# Swaps in a nanobody against ribosomal protein bS6

The target is small ribosomal subunit protein bS6, from Bacteria candidate phyla.

Target sequence: MRPYEILVIVDPKPTDEEVTALLTQLGEQAKSLGLEVDKVDNWGKRRLAYDIRKQREGTYAVFEAKAEPSMVKELERQLRLNENVLRFLSTRVPVRSKKARSRKLPEPPDGDTKVLEEVV

Starting nanobody, numbered sequentially rather than by an antibody scheme: QVQLVETGGGLVQPGGSLRLSCTASGFYLNRFGMNWVRQAPGKGLEWLSRIGTFVGRIKYADSVKGRFTISRDNAKNTLYLQMNSLQPDDTAVYFCARENFISSAGYPIFDSWGQGTQVTVSS

This is the structural model for those sequences.
């Protein structure tokens, strides 16, 4: 089990109450897949970082969880199918060493999870 | 307690219209994918339409596309199926079904059903 931070950007159309309900359901979904969800941070509505054509908004939420990589891959597969999710990014948090904090290599925004596992 | 109750079935002539209702209790409709499914006499289940959570993206089976319209009223917690241009082979028991939001399968699993409402299309 390794620590992950999973960013989820929610469609701006649902109300704040509906977003809260959605985030609760996503947390339960993650737990049913075996993830140990420690925290769900709702950062509220923010602008998306897009090109010059169009600005978009979404609710940013971060799930802090401990998981096996296969659990995260399955959650990501389900997030791709969720019509209320605009974007997601899973980032493996380095395990802090006693002596020195290992330096995580830069990872792509939407990367190969298997490569990330090997960097640990 | 989760319950789904279908109403609005009945006898109608070919080419006619009916609107089915599915009233939910014990949960909010917009938090689950909701579906209409039918079973003709002596046949298996046929999926007809789906409306998704919150944003509510809609899908139809080819057999009913253009004739049937799914909708919901979140304030009344009620799902609808407007059926137009009904034909004799639309004769069936119609069910609304709630998706299980906790699923690892590649297809929806329905965890709650109504009792069904009979639709009969006959001259």
């Amino acid at each position: 089990m390794r620590p992950y931070e999973i960013l989820v950007i929610v469609d701006p159309k649902p109300t704040d109450e509906e977003v809260t309900a959605l985030l609760t359901q996503l947390g339960e979904q993650a737990k049913s897949l075996g993830l140990e969800v420690d925290k769900v941070d709702n950062w509220g509505k923010r602008r998306l970082a897009y090109d010059i054509r169009k600005q978009r908004e979404g609710t940013y939420a971060v799930f802090e969880a401990k998981a096996e990589p296969s659990m995260v891959k399955e959650l990501e597969r389900q997030l791709r199918l969720n019509e209320n999710v605009l974007r997601f990014l899973s980032t493996r948090v380095p395990v802090r060493s006693k002596k020195a904090r290992s330096r995580k290599l830069p990872e792509p925004p939407d990367g190969d999870t298997k490569v990330l596992e090997e960097v640990v | 307690q989760v319950q789904l109750v279908e109403t609005g079935g009945g006898l109608v002539q070919p080419g006619g219209s009916l609107r089915l209702s599915c009233t939910a209790s014990g949960f909010y409709l917009n938090r689950f994918g909701m579906n209409w499914v039918r079973q003709a006499p002596g046949k298996g289940l046929e999926w007809l339409s789906r409306i998704g959570t919150f944003v509510g993206r809609i899908k139809y089976a080819d057999s009913v596309k253009g004739r049937f319209t799914i909708s919901r009223d979140n304030a009344k917690n009620t799902l609808y199926l407007q059926m137009n241009s009904l034909q004799p082979d639309d004769t069936a028991v119609y069910f609304c079904a709630r998706e299980n939001f906790i699923s690892s399968a590649g297809y929806p699993i329905f965890d709650s059903w109504g009792q069904g409402t009979q639709v009969t299309v006959s001259s």

All structures and binding effects here are computed predictions, so experiments might show something different.

## R to I at position 57

Does this CDR2 swap leave the binder's affinity intact?

Prediction: No, affinity drops. The binder's R57 lies against target E83 and forms a backbone hydrogen bond with it. Isoleucine gives no reliable pose, perhaps because a short, branched hydrocarbon suits that acidic neighbor poorly. The starting design remains the baseline, the best so far.

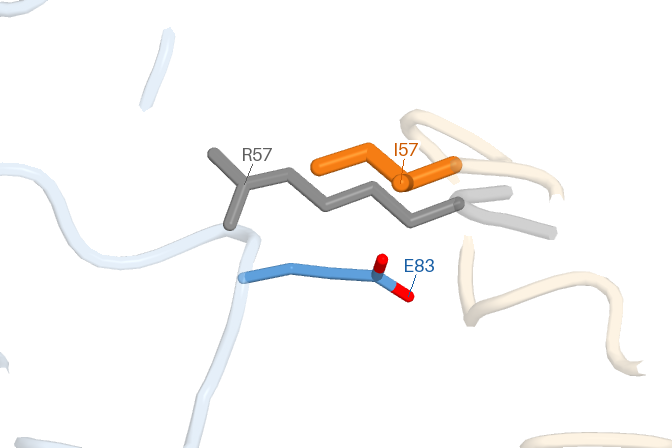
R to I at position 57 beside target E83, with the old side chain gray, the new one orange and the target blue. The close-ups each come from a single predicted structure, whose polar contacts are dashed; some don't hold up in repeat predictions, and the text doesn't count them.

## F to L at position 101

What happens to binding when CDR3 carries this swap?

Prediction: Binding probably deteriorates. The binder's F101 rests on Q25 and E28 in a target helix. Leucine's placement is uncertain, but it may cover that surface less well than a broad, flat ring.

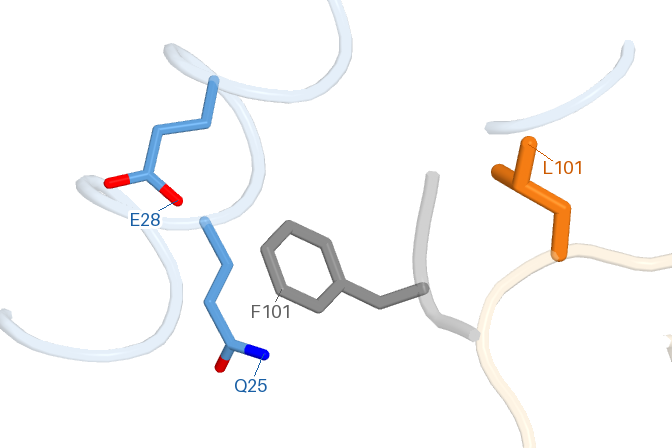
F to L at position 101, overlaid on the baseline pose, with target Q25 and E28.

## R to Y at position 57

With tyrosine here, how does the binder compare with the baseline?

Prediction: It binds worse. No clear pose emerges. Tyrosine is large and can hydrogen bond, yet like isoleucine it lacks arginine's flexibility and positive charge, which may matter beside target E83.

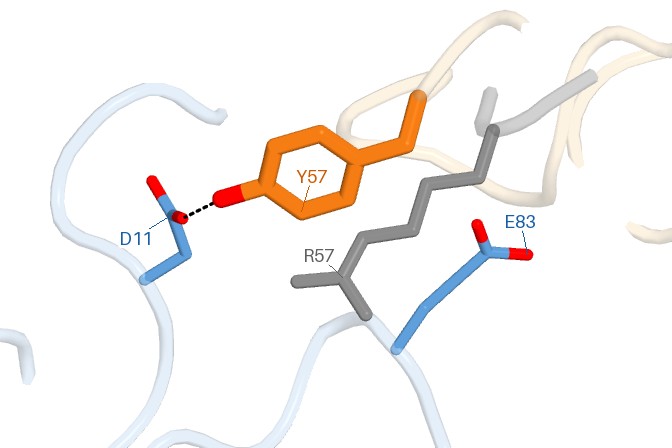
R to Y at position 57, with target D11 and E83.

## G to R at position 56, R to H at 57 and S to N at 104

What's the binding verdict on these swaps together?

Prediction: Unfavorable, with weaker binding. In the baseline, binder G56 and R57 both make backbone hydrogen bonds with target E83, while binder S104 only grazes target Q78. The variant's contacts are unresolved, and no single swap can be blamed.

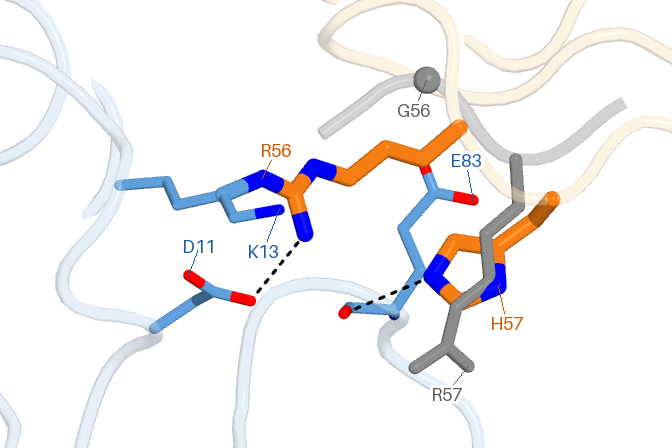
G to R at position 56 and R to H at 57, with target D11, K13 and E83.

## G to R at position 56

Would this swap alone make the nanobody bind any differently from the baseline?

Prediction: Yes, more weakly. A positive charge near target E83 sounds attractive, but the variant has no dependable pose. Glycine allows tight turns and close approaches, so adding a side chain may disturb the backbone hydrogen bond to E83.

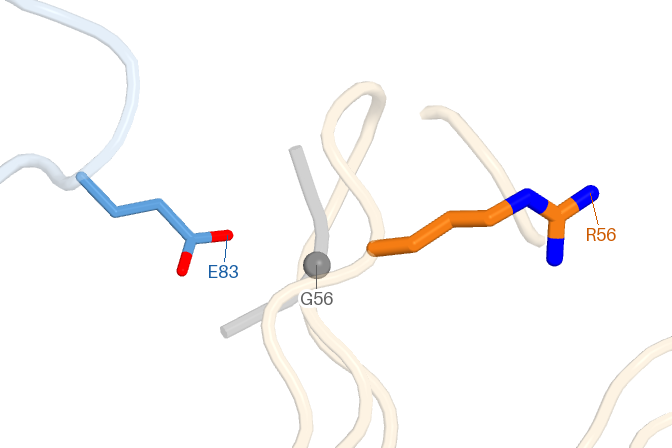
G to R at position 56, with target E83.

## G to M at position 56

Would the methionine variant outcompete the baseline for the target?

Prediction: No, plausibly it would lose. Whether the bond to target E83 survives is unclear. Both a charged and a neutral side chain now fare worse than glycine, suggesting a problem of space or backbone shape.

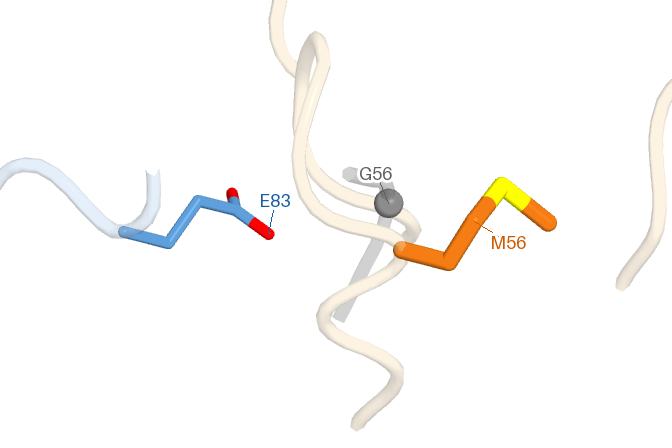
G to M at position 56, overlaid on the baseline pose, with target E83.

## I to G at position 102

Does affinity survive the removal of this side chain?

Prediction: No, it falls. The binder's I102 sits against target S32. Glycine presumably gives up that contact and may loosen CDR3, though the structure is too uncertain to tell.

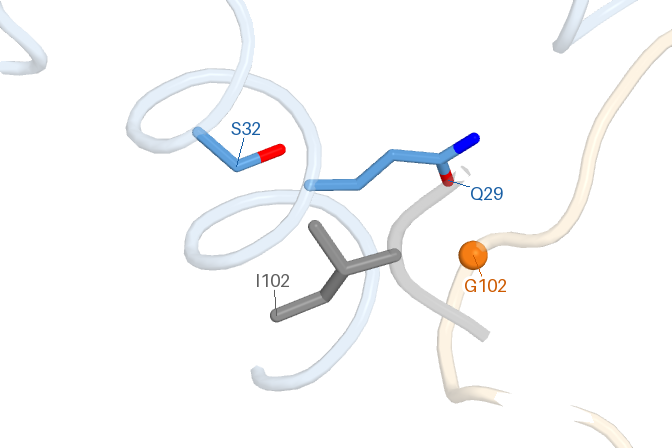
I to G at position 102, overlaid on the baseline pose, with target Q29 and S32.

## F to Y at position 101

What happens to binding when this ring carries a hydroxyl?

Prediction: Binding probably improves. Where phenylalanine simply rests on target Q25 and E28, binder Y101 keeps the Q25 contact and hydrogen bonds to E28. It also meets target Q29 through packing and a backbone hydrogen bond, and binder G106 gains a backbone hydrogen bond to target R77. A ring with a polar tip seems to suit this polar helix face. This variant becomes the baseline.

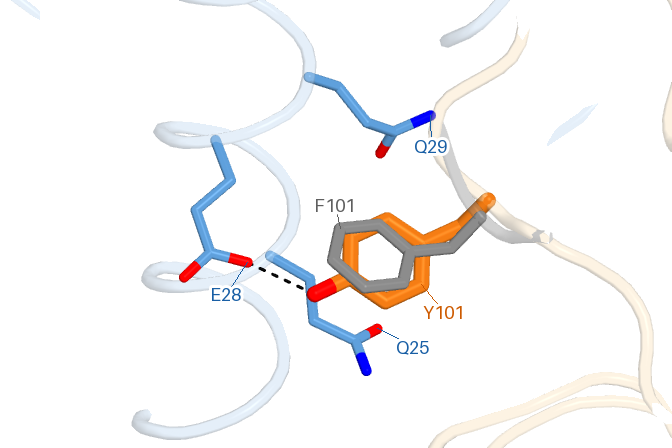
F to Y at position 101, with target Q25, E28 and Q29.

## F to T at position 54, Y to A at 101 and G to W at 106

Following these swaps, how does the binder compare with the baseline?

Prediction: It binds far worse. The binder loses its F54 ring, which contacts target P14, E18, A21, L22 and N84, along with its Y101 ring. Tryptophan adds bulk where binder G106 bonds to target R77. No trustworthy pose results, and the three effects cannot be separated.

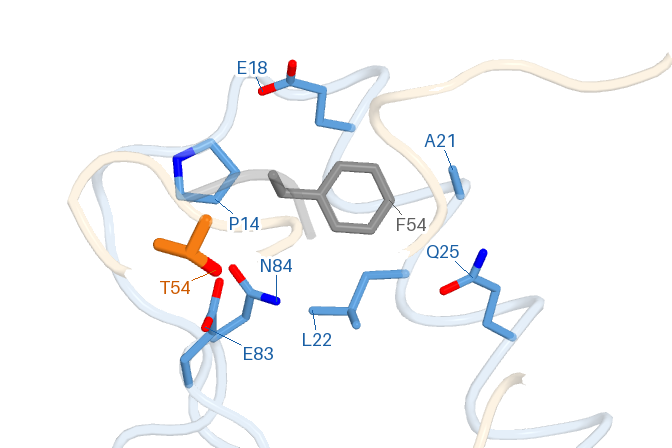
F to T at position 54, overlaid on the baseline pose, with target residues including P14, L22 and N84.

## F to R at position 54

What's the binding verdict on arginine here?

Prediction: Strongly unfavorable, with much weaker binding. The neighbors of binder F54 include the nonpolar target residues P14, A21 and L22. Arginine cannot be placed reliably, but burying a charge among them is likely to be costly.

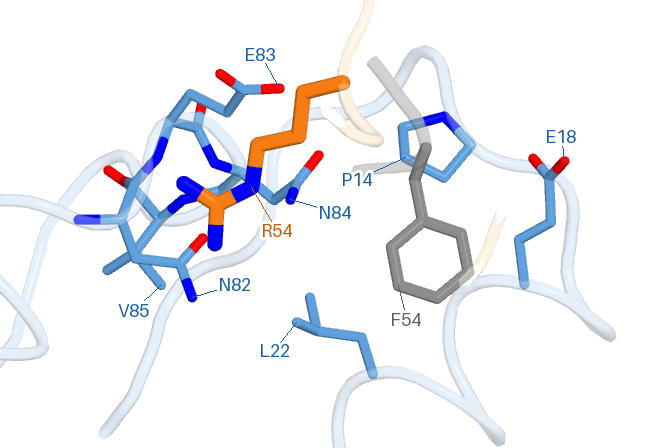
F to R at position 54, overlaid on the baseline pose, with target residues including P14, E18 and L22.

## R to A at position 31, Y to L at 101 and I to L at 102

Would this combination bind any differently from the baseline?

Prediction: Yes, far more weakly. In the baseline, binder R31 touches target A21 and makes a backbone hydrogen bond to Q25, while binder I102 only brushes target E28 and S32. The new contacts are unknown. Losing the Y101 ring plausibly contributes, given leucine's earlier result there, but its share is not isolated.

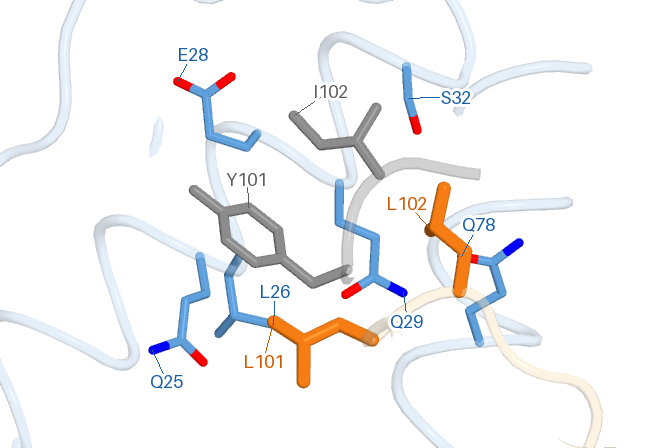
Y to L at position 101 and I to L at 102, with target residues including Q25, E28, Q29 and S32.

## V to E at position 55

Would the glutamate variant outcompete the baseline?

Prediction: No, plausibly it would lose by a wide margin. The binder's V55 nestles against target D11, P14 and N84, with a backbone hydrogen bond to N84. Glutamate finds no settled pose. It may spoil the nonpolar packing and also be repelled by D11.

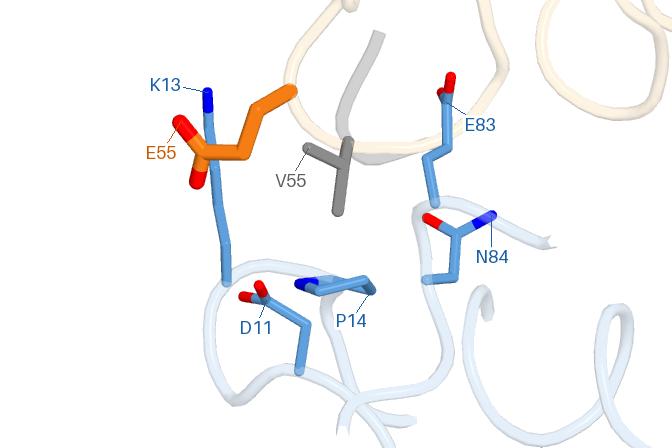
V to E at position 55, overlaid on the baseline pose, with target residues including D11, P14 and N84.

## V to S at position 55

Does serine here leave affinity intact?

Prediction: No, affinity drops sharply. Serine is neutral, so repulsion alone cannot explain both results at this position. Although this pose is also uncertain, the likely common loss is valine's nonpolar fit around target P14.

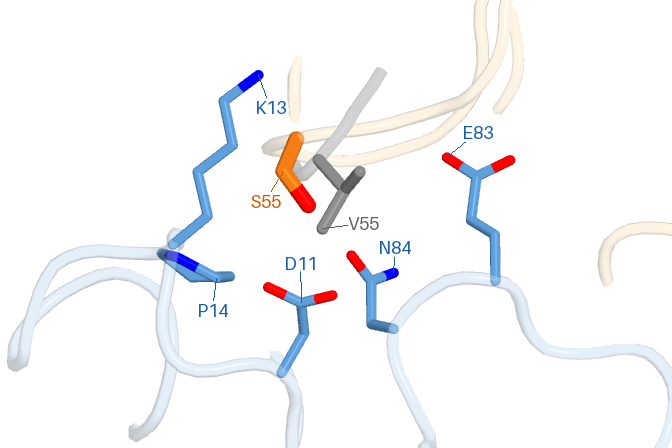
V to S at position 55, overlaid on the baseline pose, with target residues including D11, P14 and N84.

## F to I at position 54

What happens to binding when isoleucine replaces this ring?

Prediction: Binding probably deteriorates greatly. Isoleucine's contacts cannot be assigned, but being hydrophobic appears insufficient. Spanning the target patch from P14 to L22 and N84 may take phenylalanine's reach and flat shape.

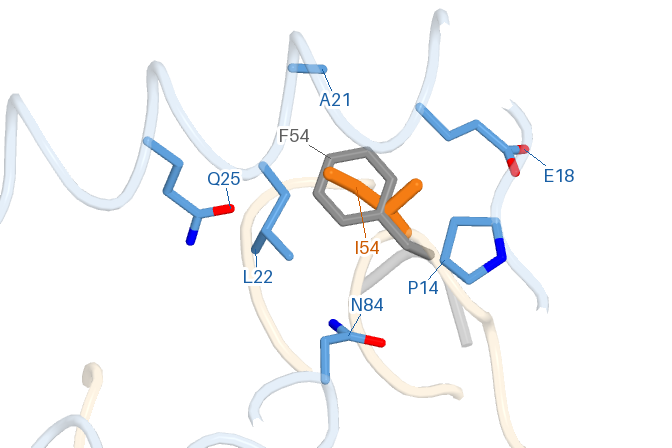
F to I at position 54, with target P14, E18, A21, L22, Q25 and N84.

## T to A at position 53

Following this swap, how does binding compare with the baseline?

Prediction: The variant binds far better. The binder's T53 makes backbone hydrogen bonds to target E83 and N84, plus another hydrogen bond to N84. Alanine keeps only the backbone bond to N84, but binder F54 now reaches target Q25, and binder V55 meets target E83. The smaller residue may let the loop seat more snugly, outweighing the lost bonds. A53 joins Y101 in the baseline.

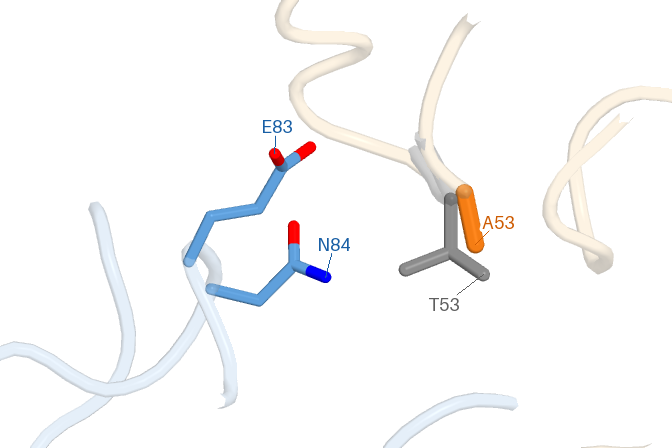
T to A at position 53, with target E83 and N84.

## G to N at position 56, R to T at 57 and I to H at 102

What's the binding verdict on this trio?

Prediction: Unfavorable, with far weaker binding. Two swaps alter binder residues that hold target E83, and the third replaces I102, which skims target E28, Q29 and S32. The result echoes the single swaps at 56 and 57, but the pose is undetermined and the blame cannot be divided.

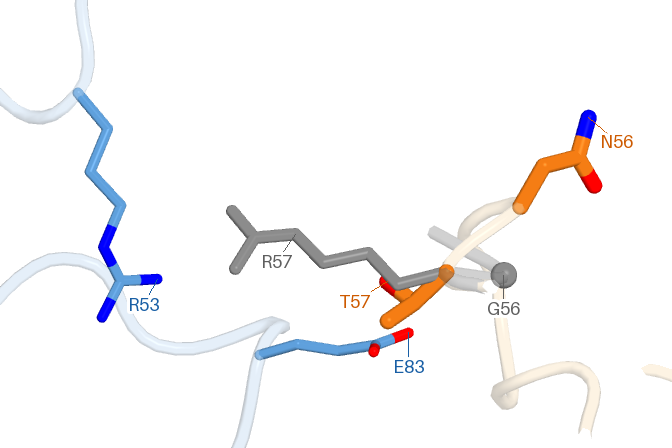
G to N at position 56 and R to T at 57, overlaid on the baseline pose, with target R53 and E83.

## R to K at position 57, I to L at 102 and S to D at 104

Would these swaps leave the nanobody binding any differently from the baseline?

Prediction: Yes, more strongly. The binder's K57 retains arginine's charge and its contacts with target E83. Binder L102 packs against target E28 and Q29, which isoleucine only skims. Where serine has no steady partner, binder D104 forms a salt bridge with target R77 and a hydrogen bond to Q78, despite the like charge of target E74 nearby.

Binder A105 also gains a backbone hydrogen bond to target Q78 and contact with L81, while binder Y101 trades its contacts with target Q29 for packing against E28. Engaging the helix around R77 may help, but no swap earns the credit alone. All three are carried forward.

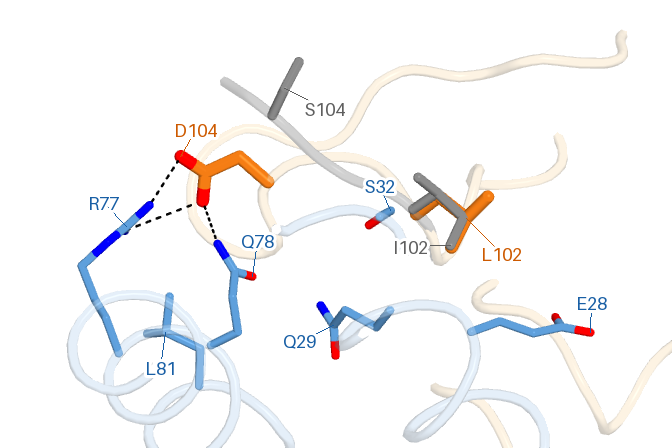
I to L at position 102 and S to D at 104, with target E28, Q29, S32, R77, Q78 and L81.

## The resulting design

The best design overall combines A53, K57, Y101, L102 and D104. Its interface is modelled with confidence, and it is predicted to bind far better than the start.

Final sequence: QVQLVETGGGLVQPGGSLRLSCTASGFYLNRFGMNWVRQAPGKGLEWLSRIGAFVGKIKYADSVKGRFTISRDNAKNTLYLQMNSLQPDDTAVYFCARENYLSDAGYPIFDSWGQGTQVTVSS

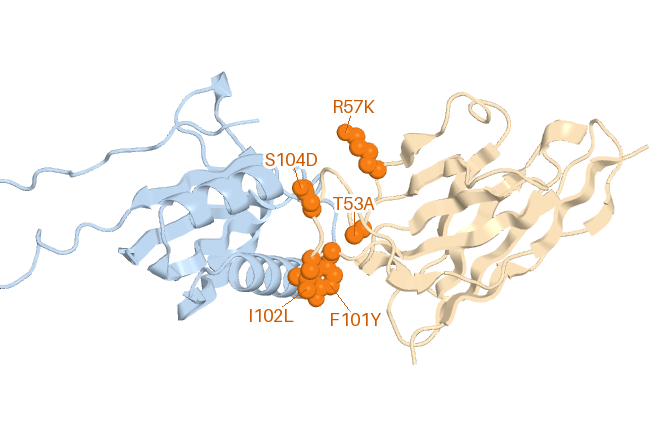
The whole final complex, with the target pale blue, the binder pale orange and side chains that differ from the start as orange spheres.

## What this target wants from a binder

The predictions favor a CDR2 that fits closely around target P14, E83 and N84. On the binder, that means a small alanine at 53, phenylalanine's ring at 54, nonpolar valine at 55, glycine at 56 and a long, positive side chain at 57. Binder R50 adds a salt bridge to target E83, while binder N30 and R31 contact target E18, A21 and Q25, though none of these three is tested alone.

In CDR3, the predictions favor tyrosine at 101 against target Q25 and E28. Leucine at 102 and an aspartate at 104 facing target R77 are supported only as a group with K57.

The swaps to avoid, by these predictions, are those that remove the ring at 54 or 101, make 55 polar, add bulk at 56, put a neutral residue at 57 or strip 102 down to glycine.